# Antibody Fv variants against a Bacillaceae threonine dehydratase

The target is threonine dehydratase from Bacillaceae.

Target sequence: MYEFELHSVHSTIPCYVINDNESNRYAIRTFDTSGAVFDSTHALLQWVKQEWKAEDFIDKQAFQTMLSELTSSLTESNTNHLL

Starting Fv: VH: EVQLVESGGGLVQPGGSLRLSCAASGFLVMWDDMNWVRQAPGKGLEWVGEILPRHDDGTTHYAESVKGRFTISRDDSKNSLYLQMNSLKTEDTAVYYCARWVNESPKRSLPGANESPWGQGTTVTVSS VL: DIVMTQTPLSLSVTPGQPASISCKSSQSLVDSDGKTRLNWVLQKPGQSPQRLIYEASNRDSGVPDRFSGSGSGTDFTLKISRVEAEDVGVYYCMQSLELYTFGQGTKLEIK

Predicted starting complex, target first:
Amino acid sequence: MYEFELHSVHSTIPCYVINDNESNRYAIRTFDTSGAVFDSTHALLQWVKQEWKAEDFIDKQAFQTMLSELTSSLTESNTNHLL
Amino acid sequence: EVQLVESGGGLVQPGGSLRLSCAASGFLVMWDDMNWVRQAPGKGLEWVGEILPRHDDGTTHYAESVKGRFTISRDDSKNSLYLQMNSLKTEDTAVYYCARWVNESPKRSLPGANESPWGQGTTVTVSS
Amino acid sequence: DIVMTQTPLSLSVTPGQPASISCKSSQSLVDSDGKTRLNWVLQKPGQSPQRLIYEASNRDSGVPDRFSGSGSGTDFTLKISRVEAEDVGVYYCMQSLELYTFGQGTKLEIK
């Protein structure tokens, strides 16, 4: 199970991301406290890249690490199907 | 889009039980403070109880008028909130709302953001 | 427990005129972080409630600027500078410092 907690400069309430291929749960809670639900890691990752920027977060490295882990999750899934 | 839909209301005799459901879409209930609020016919709003997010261990709190009789629970897999009502009294007759409350507004809004939605309500009538 | 008292309980206003609603708490609503845990909620006829004001004076997104909240400590006021027909409904103050408590509500009607 892959869950992320990020702290934005826009709110004291944390942002959350879930990318769980086992339960097929893909969701976010963003810095305006609104949420979104997705059908896949791909849809989640596209949304995050479009709507979030590193400067939105207190810890920019945590944001980049999350992006890297989401990207790796998608790549590992594709590789497993090809092999 | 963020929505809450209550169901499970109906007519029940005093001393009976009823379970209300609240189905959420557009966000995950496990991350938010979720509440039940009721409104008796012709009366004002009365807070019933809350369930805190999963990261606060899903702690529940209740109004004194329902403590010991009502239980709030959450099913994260169905993205749903429940109110189990036992030992019902005629004064429990009301429209019951589930609500998502955000205790802080963000500095920046996105389209469709800043919604603290309430459902449309479900009617419980406790009558002989 | 914190008691919330609203006055008046009913208010009839000619369109375009101002309206003012008072809310008093039995104890200070100032939290340890310095923020005031007082909210204003509107329930229009046949609709679910909606929040207008949080932290005593901050308007929620989409709330018209003719609505303003003021006060601190135990005394709070909601003002509508120019009442419109769409403002009809019941207005509640709500404390969120220790659990939650609503005031009795103030019904706003158009003359």

Every structure and binding outcome described here is computed, not measured.

## CDR-H1 and CDR-H3

The first candidate carries H:F27E (H: marks the binder's heavy chain and L: its light chain, each numbered sequentially). H:Phe27 only grazes target Gly35. The candidate comes out behind the starting design in the prediction, and its placement on the target is uncertain. So marginal a contact does not explain the loss, though the ring may support the shape of CDR-H1.

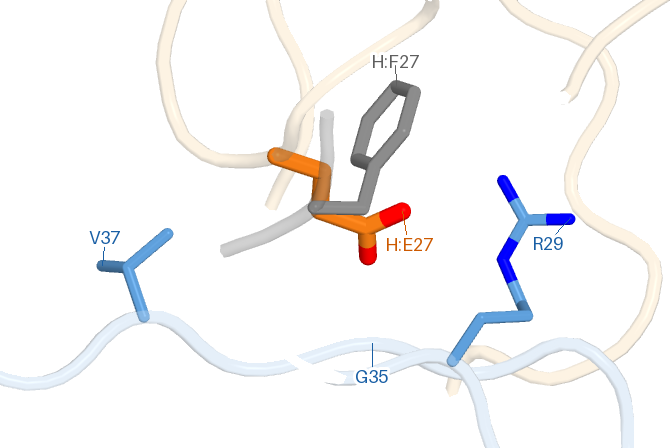
H:F27E is shown with the old side chain in gray, the new one in orange, and target Arg29, Gly35 and Val37 in blue. The close-ups each come from a single predicted structure, whose polar contacts are dashed; some don't hold up in repeat predictions, and the text doesn't count them.

H:R100S replaces a CDR-H3 arginine that lies against target Thr33 and hydrogen-bonds to its backbone, near the like charge of target Arg29. Predicted affinity falls, and no reliable pose emerges. The long side chain's reach probably outweighs any charge repulsion.

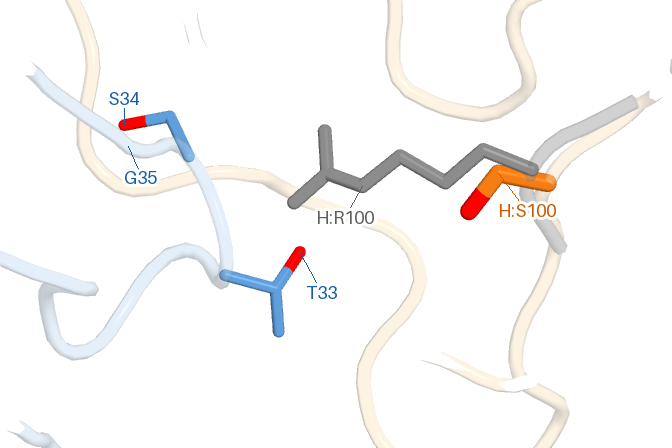
H:R100S is overlaid on the earlier design's pose, with target Thr33, Ser34 and Gly35.

H:S109T adds a methyl group to a CDR-H3 serine with no lasting target contact. Predicted binding is essentially unchanged, and the edit is not kept. Threonine also stays out of the interface.

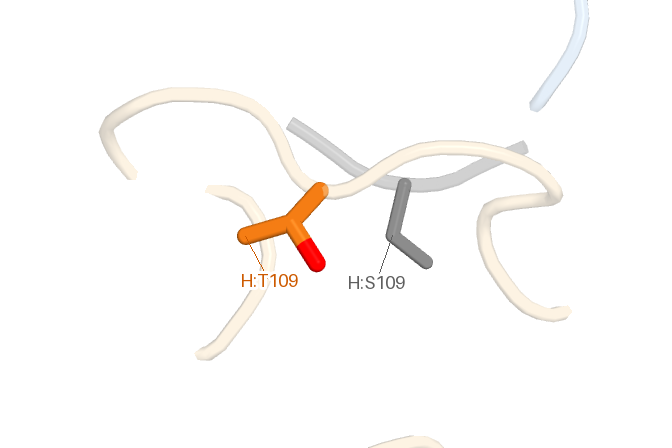
H:S109T is shown with the old binder overlaid on the new pose and no target residue near enough to draw.

H:L28Y alters a CDR-H1 leucine that rests on the target's strand residues Ala27 and Val37. The edit is computed to be unfavorable, leaving the binding geometry unresolved. This small nonpolar patch may lack room for a phenol ring.

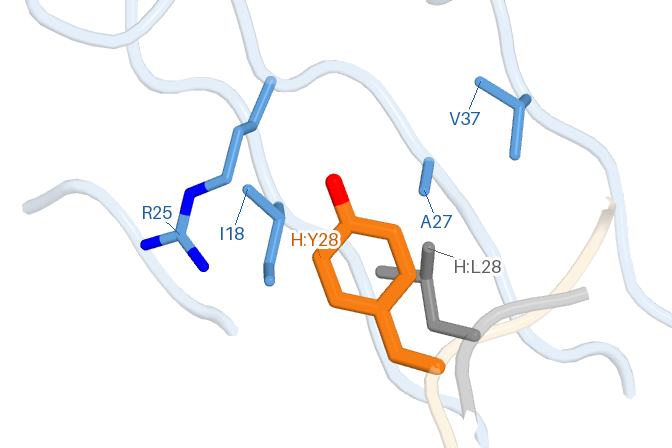
H:L28Y is shown with target Ile18, Arg25, Ala27 and Val37.

In CDR-H3, H:E104F replaces a glutamate that hydrogen-bonds to target Thr12 and touches target Ile13. Predicted affinity rises, and this candidate becomes the running best. The phenylalanine nestles among target Ser11, Ile13, Asp32 and Thr33, while H:Leu28 gains contact with target Gly35 and H:Lys107 with target Ser11. A ring bridging both target loops probably buries enough surface to repay the lost hydrogen bond.

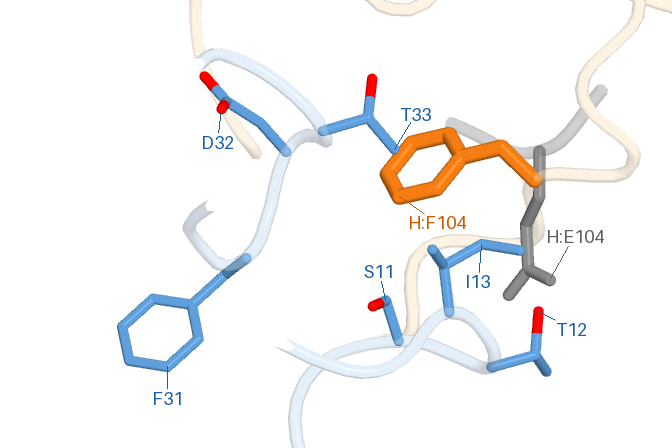
H:E104F is shown with target Ser11, Thr12, Ile13, Phe31, Asp32 and Thr33.

On this background, H:R100T removes an arginine that now hydrogen-bonds to both the backbone and side chain of target Thr33. The candidate comes out far behind in the prediction, without a dependable pose. Like serine, threonine is presumably too short to supply these bonds.

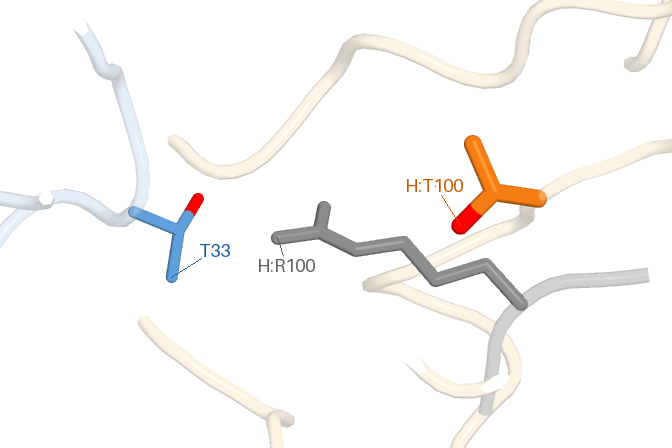
H:R100T is shown beside target Thr33.

## The target's strands and adjoining loop

H:W31L changes a CDR-H1 tryptophan that covers target Tyr16, Ile18 and Arg29 and bonds to that arginine through its own backbone. The edit is predicted to diminish binding sharply, and the Fv cannot be placed with confidence. Leucine is hydrophobic but lacks a flat aromatic face, which likely suits the tyrosine and arginine on these strands.

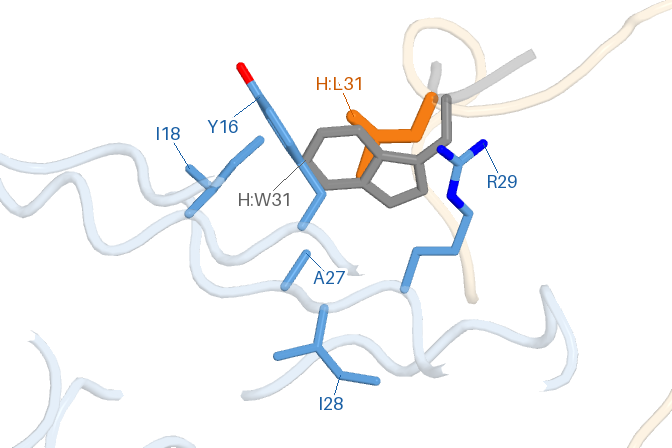
H:W31L is shown with target Tyr16, Ile18, Ala27, Ile28 and Arg29.

H:M30D puts an acid in place of the neighboring methionine, which leans on target Ile18. Predicted affinity falls steeply, with no well-defined complex. A short, charged side chain is probably costly to desolvate against this nonpolar surface.

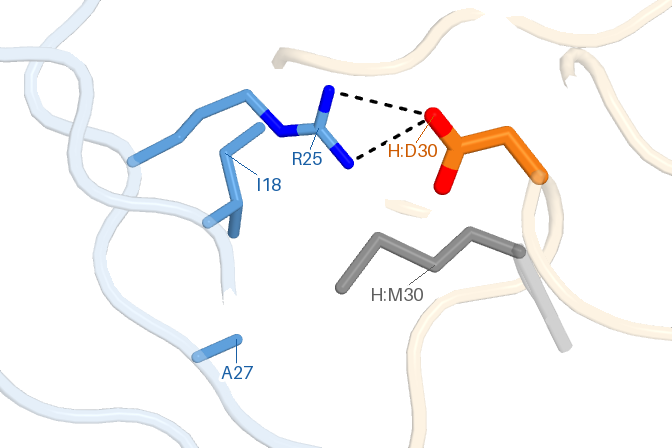
H:M30D is shown with target Ile18, Arg25 and Ala27.

In CDR-H2, H:R54K exchanges an arginine that forms a salt bridge with target Glu3, touches target Ile18 and lies near target Arg25. The edit is computed to be strongly unfavorable, and the pose becomes uncertain. Positive charge alone appears insufficient, perhaps because lysine lacks the reach and broad hydrogen-bonding edge of a guanidinium group.

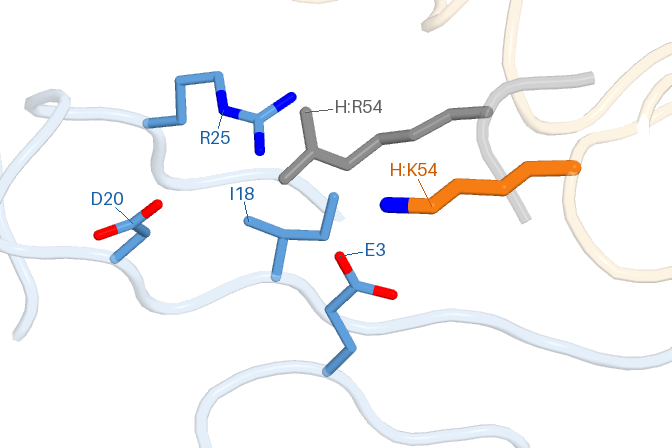
H:R54K is shown with target Glu3, Ile18, Asp20 and Arg25.

H:N114R lengthens a CDR-H3 residue that has no persistent target contact. The candidate is about level with the running best in the prediction and is set aside. The arginine brushes target Asp32 and Thr33, and H:Leu110 gains contact with target His10, but these additions seem too light to matter.

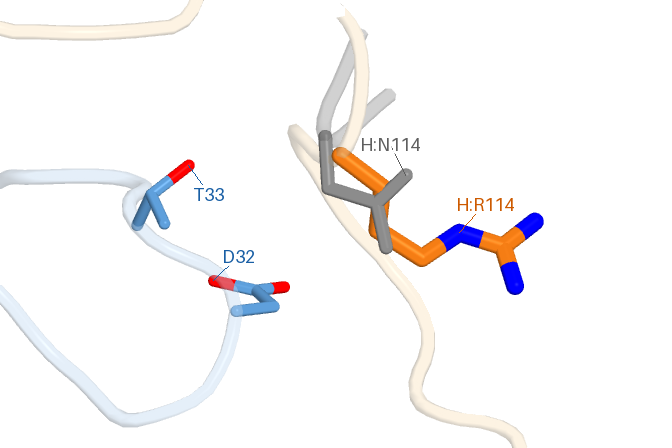
H:N114R is shown with target Asp32 and Thr33.

H:W31F places a smaller aromatic ring where tryptophan meets target Tyr16, Ile18 and Arg29. The edit is predicted to boost binding greatly and joins H:E104F in the running best. Phenylalanine retains those contacts and the backbone hydrogen bond, and it reaches target Ala27 and Ile28, as tryptophan does in the starting design. Elsewhere, H:Met30 shifts from target Ile18 to Ala27, H:Arg54 adds a salt bridge with target Asp20, and the H:Asn103 backbone bonds to target Thr12. Taken with the leucine result, this suggests that the site favors an aromatic face and that a compact one lets the surrounding loops seat better.

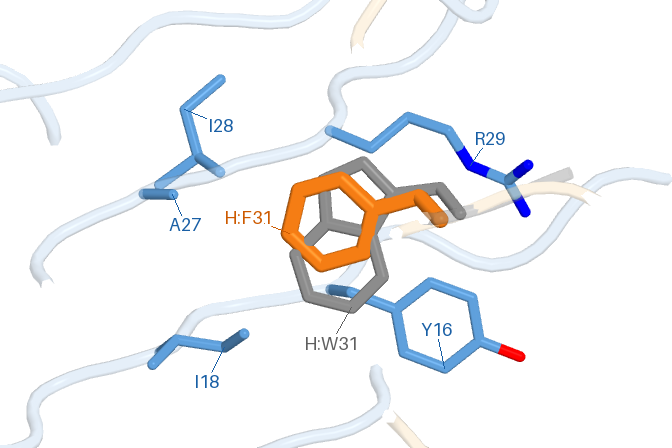
H:W31F is shown with target Tyr16, Ile18, Ala27, Ile28 and Arg29.

The next candidate applies H:R100S to the updated running best, where the arginine still hydrogen-bonds to target Thr33. Predicted affinity falls by a wide margin. Serine makes no stable target contact, H:Asn103 loses its bond to target Thr12, and H:Phe104 parts from target Ser11 and Ile13. The arginine thus appears to help position the rest of CDR-H3.

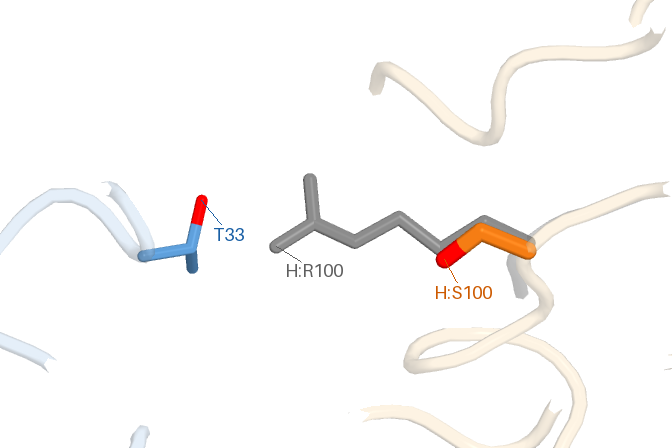
H:R100S is shown beside target Thr33.

H:H55Y enlarges a CDR-H2 histidine that both rests against target Tyr16 and hydrogen-bonds to it. This candidate comes out behind in the prediction. The new ring keeps the packing but not the bond, which suggests that the placement of an imidazole nitrogen matters here.

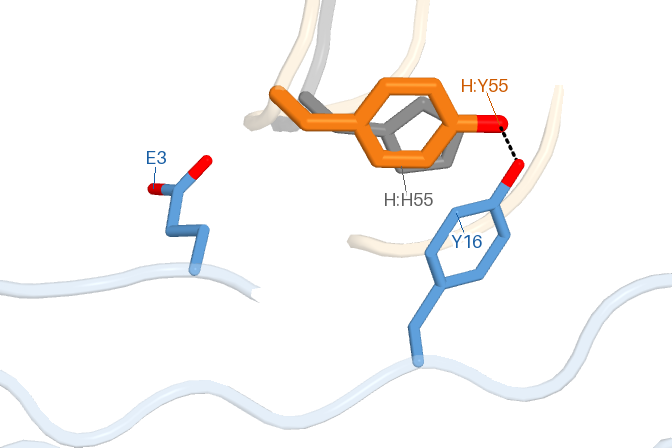
H:H55Y is shown with target Glu3 and Tyr16.

## CDR-H3 and the target's loops

H:R100L substitutes a nonpolar side chain for the arginine bonded to target Thr33. The change is computed to be highly unfavorable and yields no trustworthy pose. Leucine's side chain cannot donate hydrogen bonds, and hydrophobic bulk apparently does not make up for them.

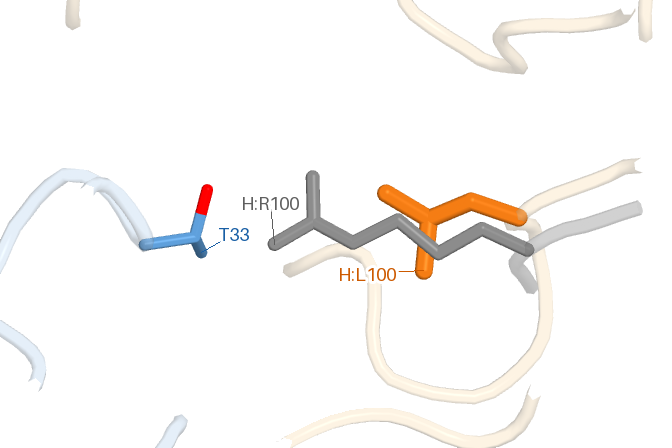
H:R100L is shown beside target Thr33.

H:K107I replaces a lysine that lies along target Val9, His10, Ser11 and Thr12 and pairs backbone to backbone with that histidine. Predicted affinity holds about steady, so the running best stands. Isoleucine has no consistent target contact, and the contacts do not explain why this costs so little.

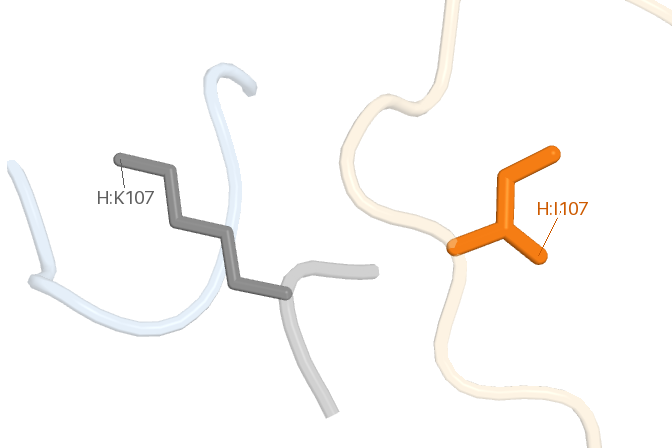
H:K107I is shown with the old binder overlaid on the new pose and no target residue near enough to draw.

H:E115R reverses the charge of a glutamate with no sustained target contact. The candidate comes out ahead in the prediction and becomes the running best. The arginine hydrogen-bonds to the backbone of target Asp32 and presses against target Thr33. Replacing an acid near that aspartate may also help, although the neutral result for H:N114R suggests that placement counts for more than added positive charge.

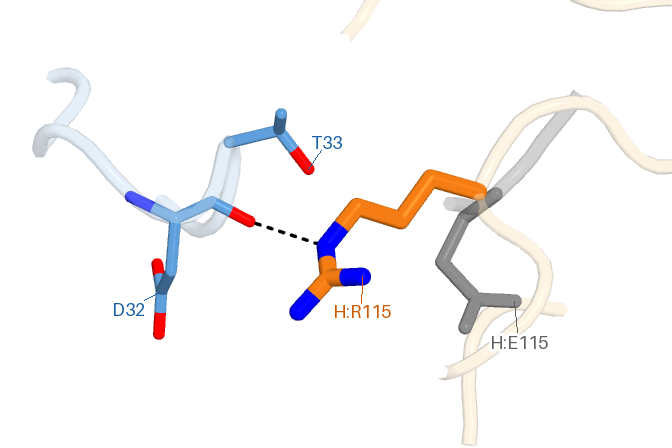
H:E115R is shown with target Asp32 and Thr33.

H:F104N trades the ring lying among target Ser11, Ile13, Asp32 and Thr33 for a small amide. The edit is predicted to diminish binding. Asparagine hydrogen-bonds to the backbone and side chain of target Thr12 and still touches target Ile13 and Thr33. However, H:Ser105 loses its backbone pairing with target Thr12, and H:Lys107 loses contact with target Val9 and Ser11. As with glutamate, polar bonding here seems worth less than broad aromatic packing.

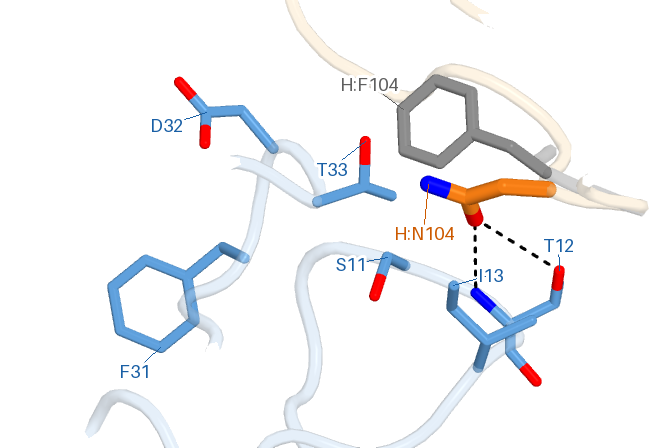
H:F104N is shown with target Ser11, Thr12, Ile13, Phe31, Asp32 and Thr33.

H:K107T shortens the lysine that runs along target Val9 to Thr12. The prediction shows no clear difference, and lysine is retained. Threonine preserves the backbone pairing with target His10 and adds a side-chain bond to that backbone. The lysine's packing disappears, as do the H:Asn103 bond to target Thr12 and the H:Arg108 contact with target Val9. Since isoleucine is also tolerated, this side chain probably contributes little overall.

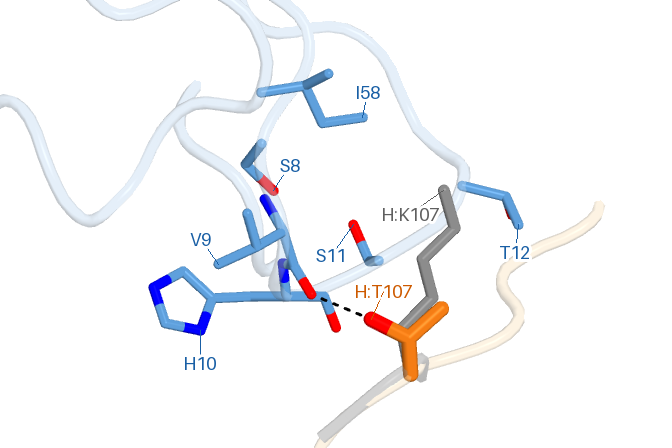
H:K107T is shown with target Ser8, Val9, His10, Ser11, Thr12 and Ile58.

## The whole interface

The best design overall is H:W31F+H:E104F+H:E115R. It comes out far ahead of the start in the prediction, with a confidently modelled interface formed by the heavy chain.

Final Fv: VH: EVQLVESGGGLVQPGGSLRLSCAASGFLVMFDDMNWVRQAPGKGLEWVGEILPRHDDGTTHYAESVKGRFTISRDDSKNSLYLQMNSLKTEDTAVYYCARWVNFSPKRSLPGANRSPWGQGTTVTVSS VL: DIVMTQTPLSLSVTPGQPASISCKSSQSLVDSDGKTRLNWVLQKPGQSPQRLIYEASNRDSGVPDRFSGSGSGTDFTLKISRVEAEDVGVYYCMQSLELYTFGQGTKLEIK

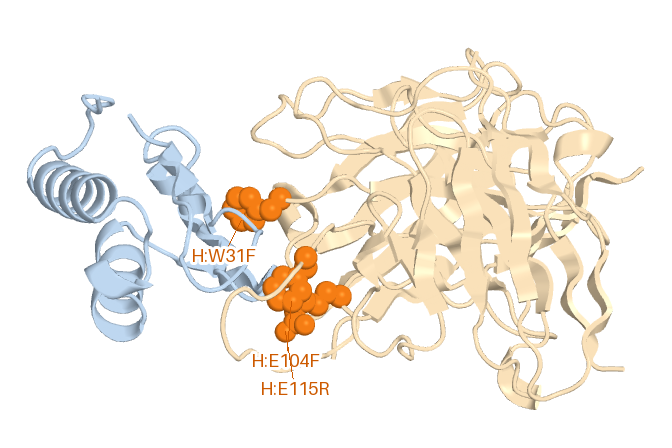
The final complex is shown with the target in pale blue, the binder in pale orange, and the side chains of H:W31F+H:E104F+H:E115R as orange spheres.

On the target's strands, the predictions favor a compact aromatic ring, H:Phe31, over target Tyr16, Ile18 and Ala27 to Arg29, with the nonpolar H:Leu28 and H:Met30 alongside. Polar contacts surround this patch: H:Arg54 pairs with target Glu3 and Asp20, and H:His55 hydrogen-bonds to target Tyr16. The model also shows salt bridges from H:Asp32 to target Arg29 and from framework H:Asp76 to target Arg25, though no candidate tests them.

At the target's loops, the predictions favor the aromatic H:Phe104 between target Ile13 and Thr33, and long hydrogen-bond donors in H:Arg100 and H:Arg115, which reach target Thr33 and Asp32, respectively. CDR-H3 also pairs its backbone with target His10 and Thr12, while H:Lys107, H:Ser109 and H:Asn114 tolerate the replacements tried.

The predictions disfavor shorter side chains in place of H:Arg100, lysine for H:Arg54, acids for H:Phe27 or H:Met30, tyrosine for H:Leu28 or H:His55, and loss of the aromatic ring at H:Phe31 or H:Phe104.